Designing a nanobody against Prevotella RelE

The starting design is a nanobody modeled against the helices and an exposed strand of RelE, an addiction module toxin from Prevotella. All structures and binding outcomes here are computed, and none has been tested experimentally.

Target: MKWNVEFTKEFLRMAKPLWKRYRSLMDDLDEFRKSLTDDPFQGVVLQPGIRKIRMAIKSKGGGKSKGARIITLTFAVDEEKAKVVLLLIYDHNQADTVDRKMVKIVAQRLGYDVDDLQDEGKTK

Starting nanobody: QVKLQESGGGLVQPGESLTLSCAVSVRTLTIDVMGWYRQAPGKQREMVASINRDGSAIYLDSVKGRFTVSRDNTKNTVKLQMNSLKPEDTAIYYCNAWFVRRDLASQYWGQGTQVTVSS

Folding the sequences together gives this model.
């Protein structure tokens, strides 16, 4: 099964400052996107459908633990239409806690049910 | 359909100049950031220059002052003027662009164009 992997506009906005510092980042993201098309169920589940995945930034060094954190939304439309959306990205040195409100706002703009996020999203 | 096509690569001598061009075909998508990346044999692909819609640009430190990225939002093209070329600039150069549609974004790469700076 191959998953359709998309980015959000907010992800792009958050990624731009990292591009200046880490010249491998766009290539890293392309490799990361490809890995998700084969297996989107990586990283830590924050709530049903929402994951935090660590990605190494090759030009930064230090592997996945010192790389980027990426918040994903995973949902299947049917057997042939499955989707992973990369919602947010940040450096591990930035705040490690993802604001539940920001995740809800980005997901809501995609038409995803905000009430499901409320029931599960007690991360500070 | 989104299509990125690079042109302008070639073989040159140290100190010479080249202009790379990338034509971007789009229909309903807005082009956000565009840029140029390069990959030398045995190395990772790295950003050389990137340019936002407003024309603000960032550069790899080793090319600052020698390379200039520019874009024409009417023709959907991005160019890289490469002056004072050095053997270490030898690489395949790739056009990259991000497109936005409502709240989604997508990254696309061209097929690459070879730049070879002799000796």
């Amino acid at each position: 099964m191959k998953w359709n992997v998309e980015f959000t506009k907010e992800f792009l906005r958050m990624a731009k400052p990292l591009w200046k510092r880490y010249r491998s980042l766009m290539d890293d993201l392309d490799e990361f996107r490809k890995s998700l098309t084969d297996d989107p169920f990586q990283g830590v589940v924050l709530q049903p459908g929402i994951r935090k995945i660590r990605m190494a930034i090759k030009s930064k060094g230090g592997g996945k633990s010192k790389g980027a954190r990426i918040i994903t939304l995973t949902f299947a439309v049917d057997e042939e239409k499955a989707k992973v959306v990369l919602l947010l990205i940040y450096d591990h040195n930035q705040a490690d806690t993802v604001d539940r409100k920001m995740v809800k706002i980005v997901a809501q703009r995609l038409g995803y049910d905000v009430d499901d996020l409320q029931d599960e999203g007690k991360t500070k | 359909q989104v299509k990125l096509q690079e042109s302008g690569g070639g073989l040159v001598q140290p100190g010479e100049s080249l202009t790379l061009s990338c034509a971007v075909s789009v229909r309903t998508l807005t082009i956000d950031v565009m840029g140029w990346y390069r990959q030398a044999p045995g190395k990772q692909r790295e950003m050389v220059a990137s340019i936002n819609r407003d024309g603000s640009a960032i550069y790899l430190d080793s090319v600052k002052g020698r390379f200039t990225v520019s874009r024409d939002n009417t023709k959907n093209t991005v160019k890289l003027q490469m002056n004072s070329l050095k053997p270490e600039d030898t690489a395949i150069y790739y056009c990259n662009a991000w497109f936005v549609r409502r709240d989604l974004a997508s990254q696309y790469w061209g097929q690459g164009t070879q730049v070879t700076v002799s000796s």

Numbering is sequential along each chain rather than by an antibody scheme. The nanobody's CDR3 loop forms backbone hydrogen bonds with target Phe7 and Lys9, while CDR1 and CDR2 meet the helix carrying target Lys16, Trp19 and Lys20. Framework residues form salt bridges with target Arg23 and Asp27. Every edit is to the nanobody and is made on the parent sequence, the best design so far.

Trial 1. Is predicted binding better after p.Asp103Glu + p.Ser106Asn, or not? In CDR3, Asp103 bonds backbone to backbone with target Lys9 and rests against target Arg109; Ser106 has no steady contact.

Result: Better, yes, and both edits carry forward. Glu103 keeps the same contacts, while Asn106 grazes target Val5, Glu6 and Phe7. That extra reach may help, though neither edit is tested alone.

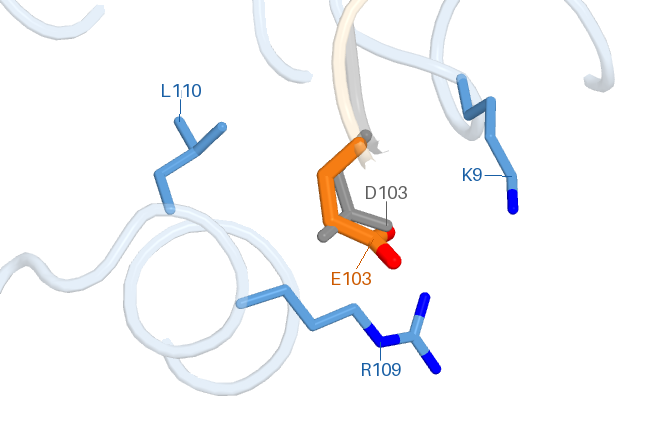
p.Asp103Glu near target Lys9, Arg109 and Leu110, with the old side chain gray, the new one orange and target residues blue. In every panel, a dashed line is a polar contact in that particular model; the text goes by what most predictions agree on, which may be fewer bonds.

Trial 2. Is the nanobody a worse predicted binder after p.Trp98Ile + p.Glu103Tyr? Trp98, in CDR3, lies against target Phe7, Leu12, Trp19, Met26 and Leu29; Glu103 meets target Lys9 and Arg109.

Result: Yes, far worse, so the parent stays. The model finds no reliable binding position. Isoleucine probably cannot fill the hydrophobic patch that tryptophan covers, though Tyr103 may share the blame.

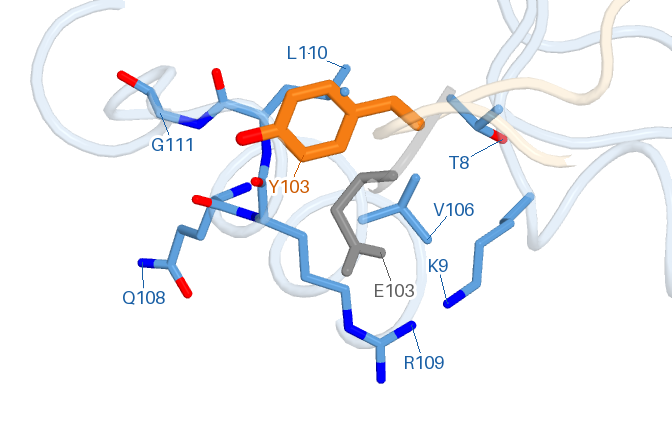
p.Glu103Tyr laid onto the parent's pose, near target Lys9, Arg109 and Leu110.

Trial 3. Does the p.Trp98Val + p.Ala105His variant bind more tightly in the model? Trp98 covers the hydrophobic patch, and Ala105 pairs with the backbone of target Phe7 and touches target Leu12.

Result: No; predicted binding is far weaker, and the parent stays. The nanobody docks differently, with Val98 making no steady contact and His105 bonding to the backbone of target Thr74 and Ala76. A shrunken anchor and a crowded strand could each explain the move.

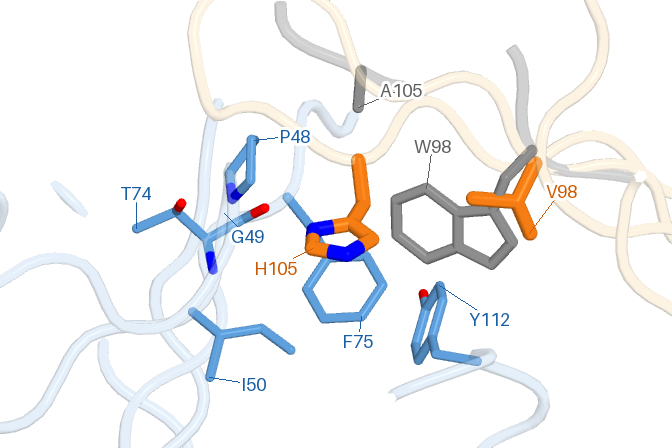
p.Trp98Val + p.Ala105His near target Gly49, Thr74 and Phe75, with the old nanobody laid onto the new pose.

Trial 4. Is predicted binding better after p.Glu103Ile + p.Leu104Phe, or not? Glu103 sits against target Arg109, and its neighbor Leu104 against target Leu110.

Result: Not. It is far worse, and both edits are dropped. Ile103 keeps the backbone bond but trades target Arg109 for Leu110, while Phe104 lies on target Glu6 and Val85 instead. Losing an acid beside arginine may be costly, as may the bulkier ring.

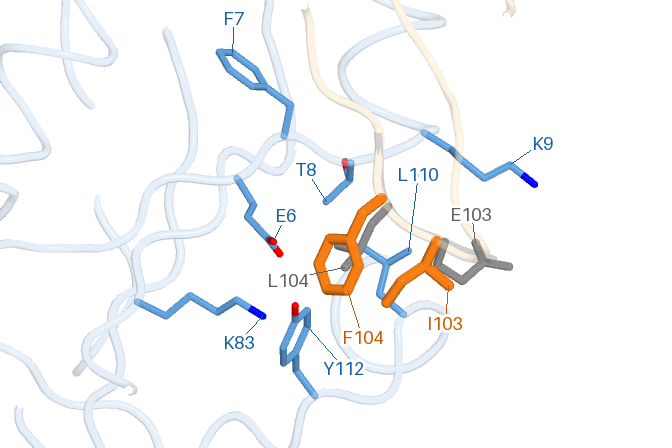
p.Glu103Ile + p.Leu104Phe near target Glu6, Lys9 and Leu110.

Trial 5. Is the nanobody a worse predicted binder after p.Asp32His + p.Ile58Tyr? Asp32, in CDR1, touches target Leu12 and forms a salt bridge with target Lys16; Ile58, in CDR2, rests on target Lys20.

Result: Yes, far worse, and the parent stays. No dependable pose emerges. Histidine removes the negative charge facing the lysine, a plausible cause, although tyrosine may also fit poorly.

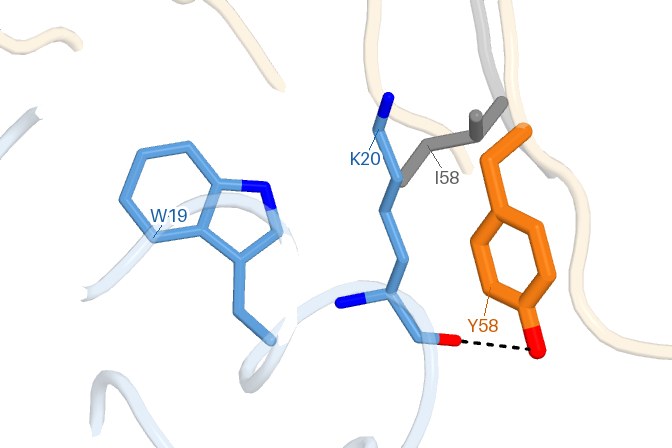
p.Ile58Tyr beside target Trp19 and Lys20.

Trial 6. Does the p.Asp32Glu + p.Glu103Trp variant bind more tightly in the model? Asp32 pairs with target Lys16, and Glu103 meets target Lys9 and Arg109.

Result: No; predicted binding is far weaker, and neither edit is kept. Both new residues retain the old partners, so the contacts do not explain the drop. Once again, though, position 103 has lost its acid.

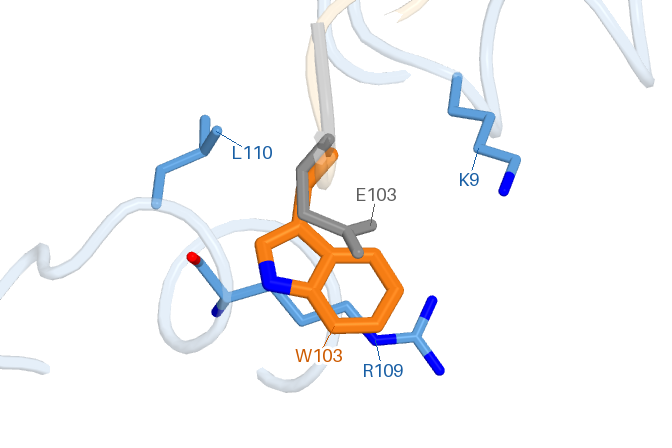
p.Glu103Trp near target Lys9, Arg109 and Leu110.

Trial 7. Is predicted binding better after p.Ser50Asp + p.Ala105Gly, or not? Ser50, in CDR2, only brushes target Trp19; Ala105 lies against target Phe7 and Leu12.

Result: Not. It is far worse, with no trustworthy pose, and the parent stays. Aspartate may be unwelcome beside an aromatic ring, and glycine may loosen the strand pairing.

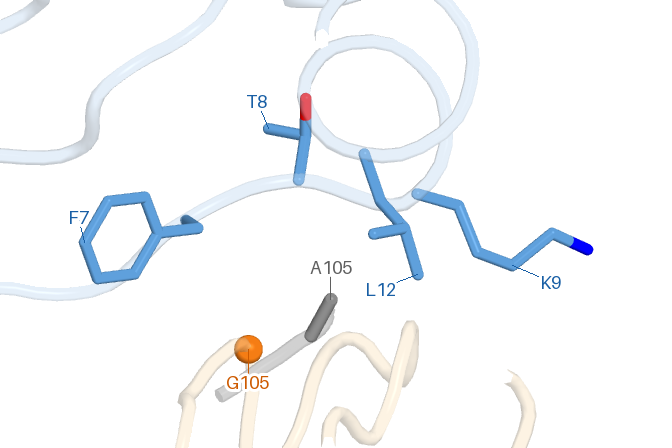
p.Ala105Gly laid onto the parent's pose, near target Phe7 and Leu12.

Trial 8. Is the nanobody a worse predicted binder after p.Asn52Glu + p.Phe99Leu? Asn52, in CDR2, hydrogen-bonds to target Lys16, while Phe99, in CDR3, has no steady contact.

Result: No, it is predicted to bind better, and this becomes the parent sequence. Glu52 forms salt bridges with target Lys16 and Lys20, while Leu99 stays clear. Elsewhere, nanobody Ser50 and Ile58 settle onto target Trp19. Matching an acid to the lysines is the likeliest benefit, although it is not isolated.

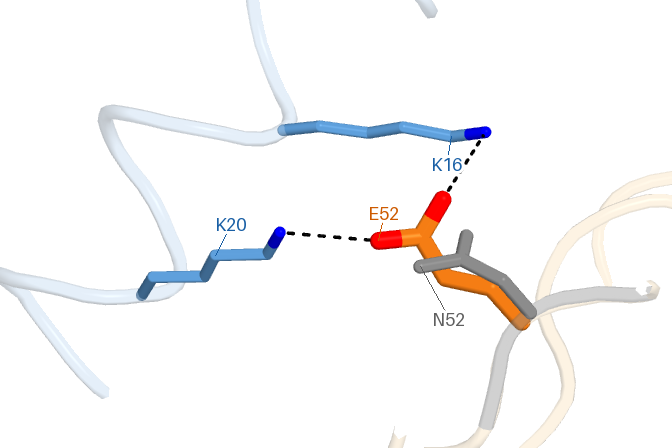
p.Asn52Glu with target Lys16 and Lys20.

Trial 9. Does the p.Ile58Gly + p.Asn106Tyr variant bind more tightly in the model? Ile58 now lies on target Trp19 and Lys20, and Asn106 skims the target's strand.

Result: No; predicted binding is weaker, and the parent stays. Neither new residue makes steady contact, and nanobody Ser50 leaves target Trp19. Glycine has no side chain to cover the helix, which may account for part of the loss.

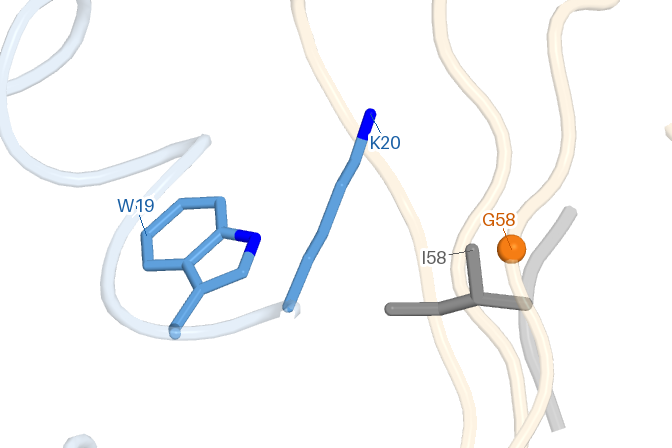
p.Ile58Gly beside target Trp19 and Lys20.

Trial 10. Is predicted binding better after p.Arg102Asp + p.Leu104Glu, or not? Arg102, in CDR3, only grazes target Lys9; Leu104 touches target Glu6 and Leu110.

Result: Not. It is worse, and both edits are dropped. Asp102 remains peripheral, while Glu104 loses target Leu110 and sits close to target Glu6, where like charges probably repel.

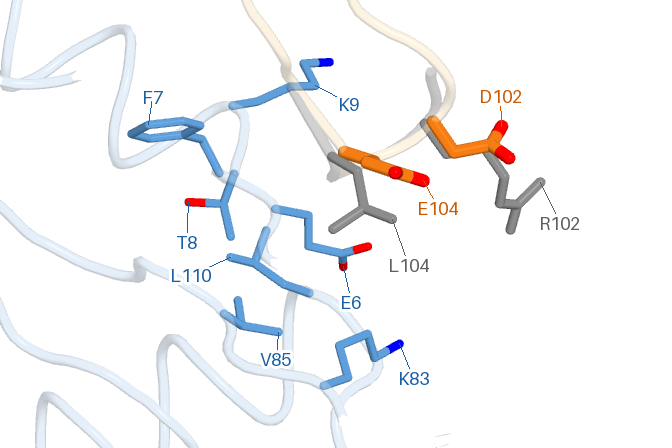
p.Arg102Asp + p.Leu104Glu near target Glu6, Lys9 and Leu110.

Trial 11. Is the nanobody a worse predicted binder after p.Glu103Asp + p.Gln107Leu? Glu103 meets target Lys9 and Arg109, and Gln107, in CDR3, touches target Met26 and hydrogen-bonds to its backbone.

Result: No, predicted binding is about the same, so the parent stays. Asp103 keeps the contacts, suggesting either acid serves. Leu107 gives up target Met26 but gains a bond from its own backbone to target Arg33, perhaps an even trade.

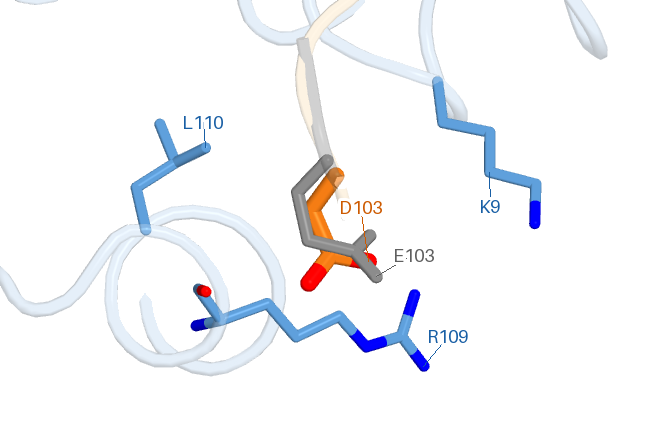
p.Glu103Asp near target Lys9, Arg109 and Leu110.

Trial 12. Does the p.Val100Trp + p.Leu104Tyr variant bind more tightly in the model? In CDR3, Val100 rests on target Lys9, and Leu104 on target Glu6 and Leu110.

Result: No; predicted binding is weaker, and neither edit is kept. Both rings retain those contacts, and Tyr104 adds target Lys83 and Val85. The contacts do not explain the loss, but touching more residues need not mean fitting better.

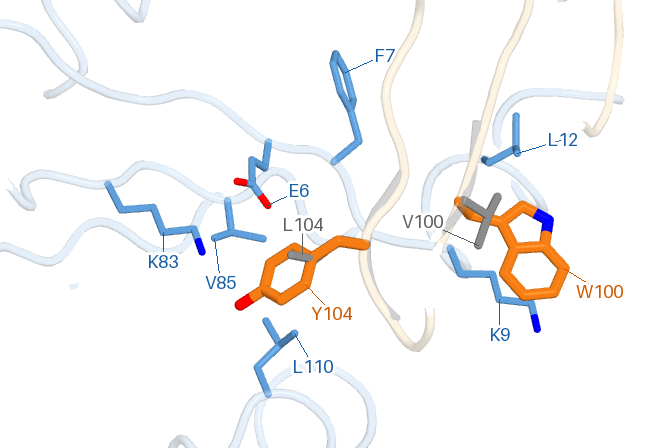
p.Val100Trp + p.Leu104Tyr near target Glu6, Lys9, Lys83, Val85 and Leu110.

Trial 13. Is predicted binding better after p.Ile58His + p.Tyr59His, or not? Ile58 covers target Trp19 and Lys20, and the backbone of neighboring Tyr59 bonds to target Arg23.

Result: Not better; essentially unchanged, and the parent stays. His58 leaves target Trp19 but still touches Lys20 and bonds to its backbone. His59 loses contact, while nanobody Glu46 gains a salt bridge to target Arg23. These gains and losses seem to cancel.

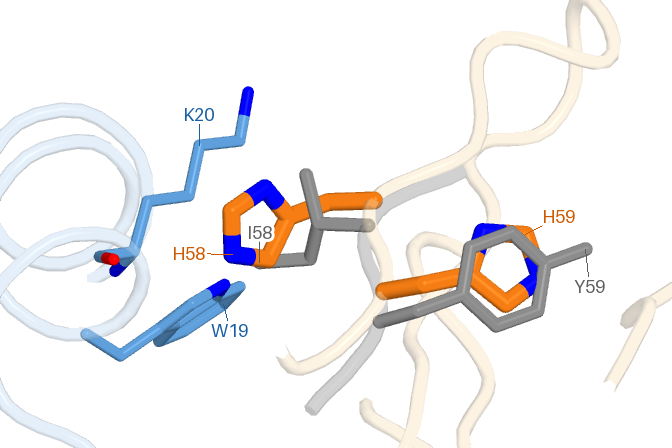
p.Ile58His + p.Tyr59His near target Trp19 and Lys20.

Trial 14. Is the nanobody a worse predicted binder after p.Arg102Ile + p.Leu104Ile? Arg102 brushes target Lys9, and Leu104 lies against target Glu6 and Leu110.

Result: No, predicted binding is about the same, and the parent stays. Both isoleucines reproduce the old contacts. Position 104 apparently accepts another aliphatic side chain of the same size.

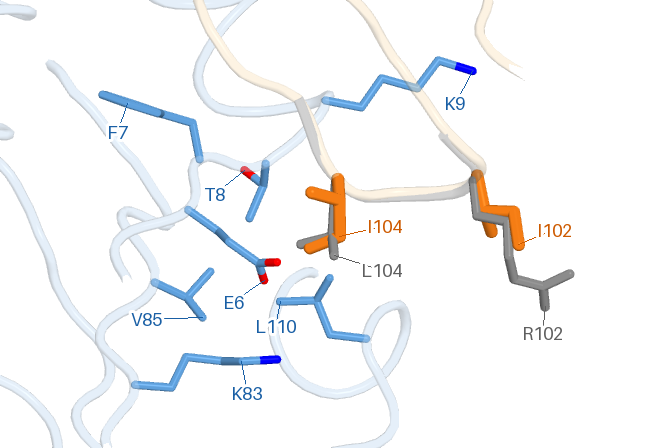
p.Arg102Ile + p.Leu104Ile near target Glu6, Lys9 and Leu110.

Trial 15. Does the p.Val33Asp + p.Arg102Tyr variant bind more tightly in the model? Val33, in CDR1, sits against target Lys16 and Trp19; Arg102 skims target Lys9.

Result: No; predicted binding is far weaker, and both edits are dropped. Tyr102 stays peripheral. Asp33 forms a salt bridge with target Lys16, but nanobody Glu52 loses its own. The acids may compete, and burying a charge against target Trp19 is probably costly.

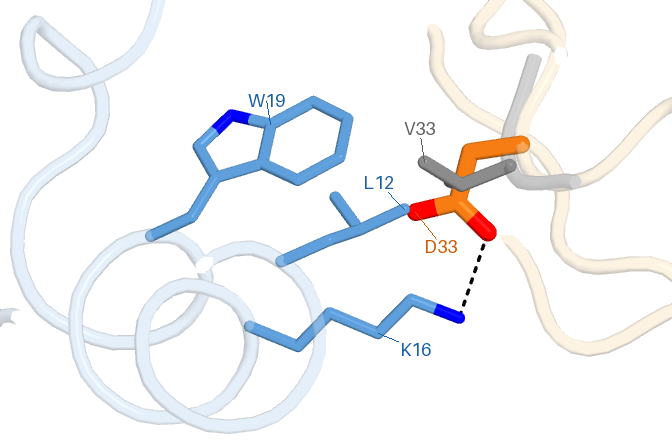
p.Val33Asp near target Leu12, Lys16 and Trp19.

Trial 16. Is predicted binding better after p.Arg102Gly + p.Gln107Phe, or not? Arg102 has only slight contact with target Lys9, and Gln107 engages target Met26.

Result: Better, yes, and this becomes the parent sequence. Gly102 remains marginal, while Phe107 nestles among target Phe7, Met26, Leu29, Asp30 and Arg33, its backbone bonding to the last. Nanobody Trp98 gains target Phe11 and Trp19, though Glu52 loses its bridge to target Lys20. The ring probably extends the hydrophobic core further than leucine did, but glycine may contribute.

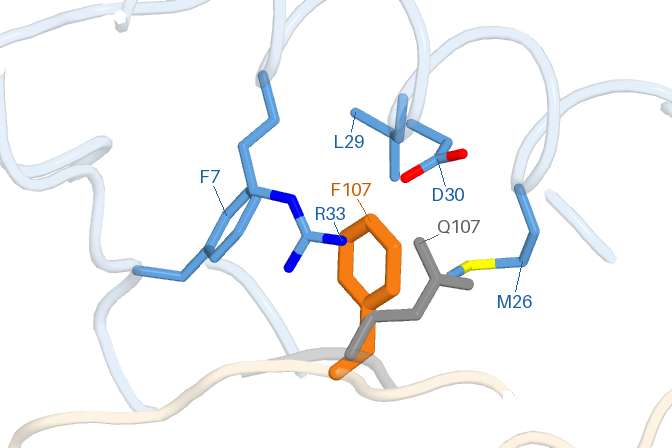
p.Gln107Phe among target Phe7, Met26, Leu29, Asp30 and Arg33.

Trial 17. Is the nanobody a worse predicted binder after p.Asn96Thr + p.Ala105Pro? Asn96, in CDR3, just reaches target Met26, and Ala105 pairs with the backbone of target Phe7.

Result: Yes, far worse, so the parent stays. Thr96 lies more firmly on target Met26, but Pro105 loses the backbone bond and shifts to target Thr8 and Lys9. Nanobody Trp98 also loses target Phe7 and Phe11. Proline lacks an amide hydrogen, so it likely breaks the strand pairing.

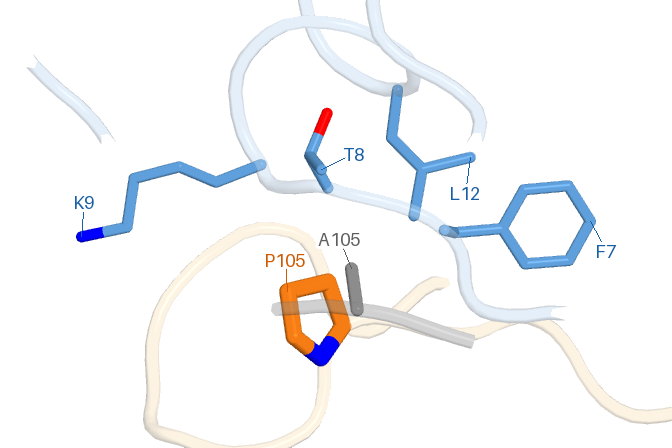
p.Ala105Pro near target Phe7, Thr8 and Lys9.

Trial 18. Does the p.Asp32Leu + p.Leu104Asp variant bind more tightly in the model? Asp32 engages target Leu12 and Lys16, and Leu104 touches target Leu110.

Result: No; predicted binding is weaker, and neither edit is kept. Leu32 makes no steady contact, and Asp104 sits near the like-charged target Glu6. The lost salt bridge and the repulsion may both matter.

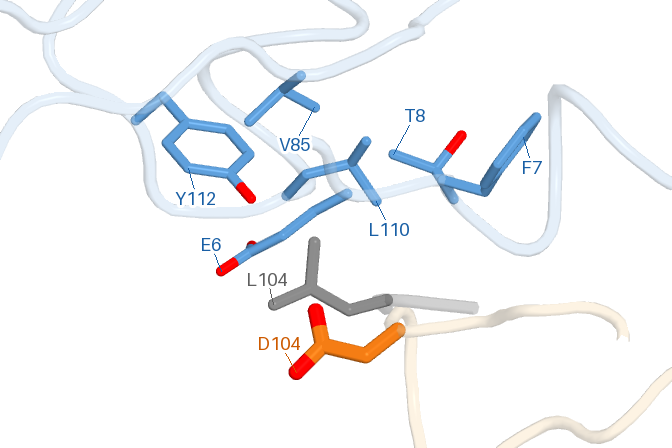
p.Leu104Asp near target Glu6 and Leu110.

The best design comes from trial 16 and carries p.Asn52Glu + p.Phe99Leu + p.Arg102Gly + p.Asp103Glu + p.Ser106Asn + p.Gln107Phe. It is predicted to bind far better than the start, with a confidently modeled interface.

Final nanobody: QVKLQESGGGLVQPGESLTLSCAVSVRTLTIDVMGWYRQAPGKQREMVASIERDGSAIYLDSVKGRFTVSRDNTKNTVKLQMNSLKPEDTAIYYCNAWLVRGELANFYWGQGTQVTVSS

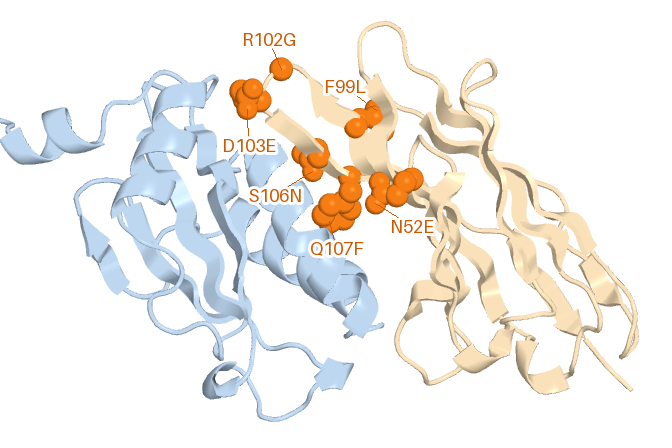
The final complex, with the target pale blue, the nanobody pale orange and side chains that differ from the start as orange spheres.

What does this target want? Since the edits come in pairs, preferences at single positions are inferences. The predictions favor large aromatics, nanobody Trp98 and Phe107, on the hydrophobic patch around target Phe7 and Met26, with Ala105 holding the backbone pairing to target Phe7. They favor Asp32 and Glu52 facing target Lys16, nonpolar Val33 against target Trp19, and isoleucine or histidine at nanobody position 58. Position 103 suits either acid beside target Arg109, and position 104 suits leucine or isoleucine against target Leu110. Nanobody Arg45 and Glu46, never edited, supply framework salt bridges to target Asp27, Asp30 and Arg23.

The predictions argue against shrinking Trp98, replacing Ala105 or Asp32, and removing the acid at 103. They also disfavor acids or aromatic rings at 104, near target Glu6, and acids at 33 or 50, against target Trp19.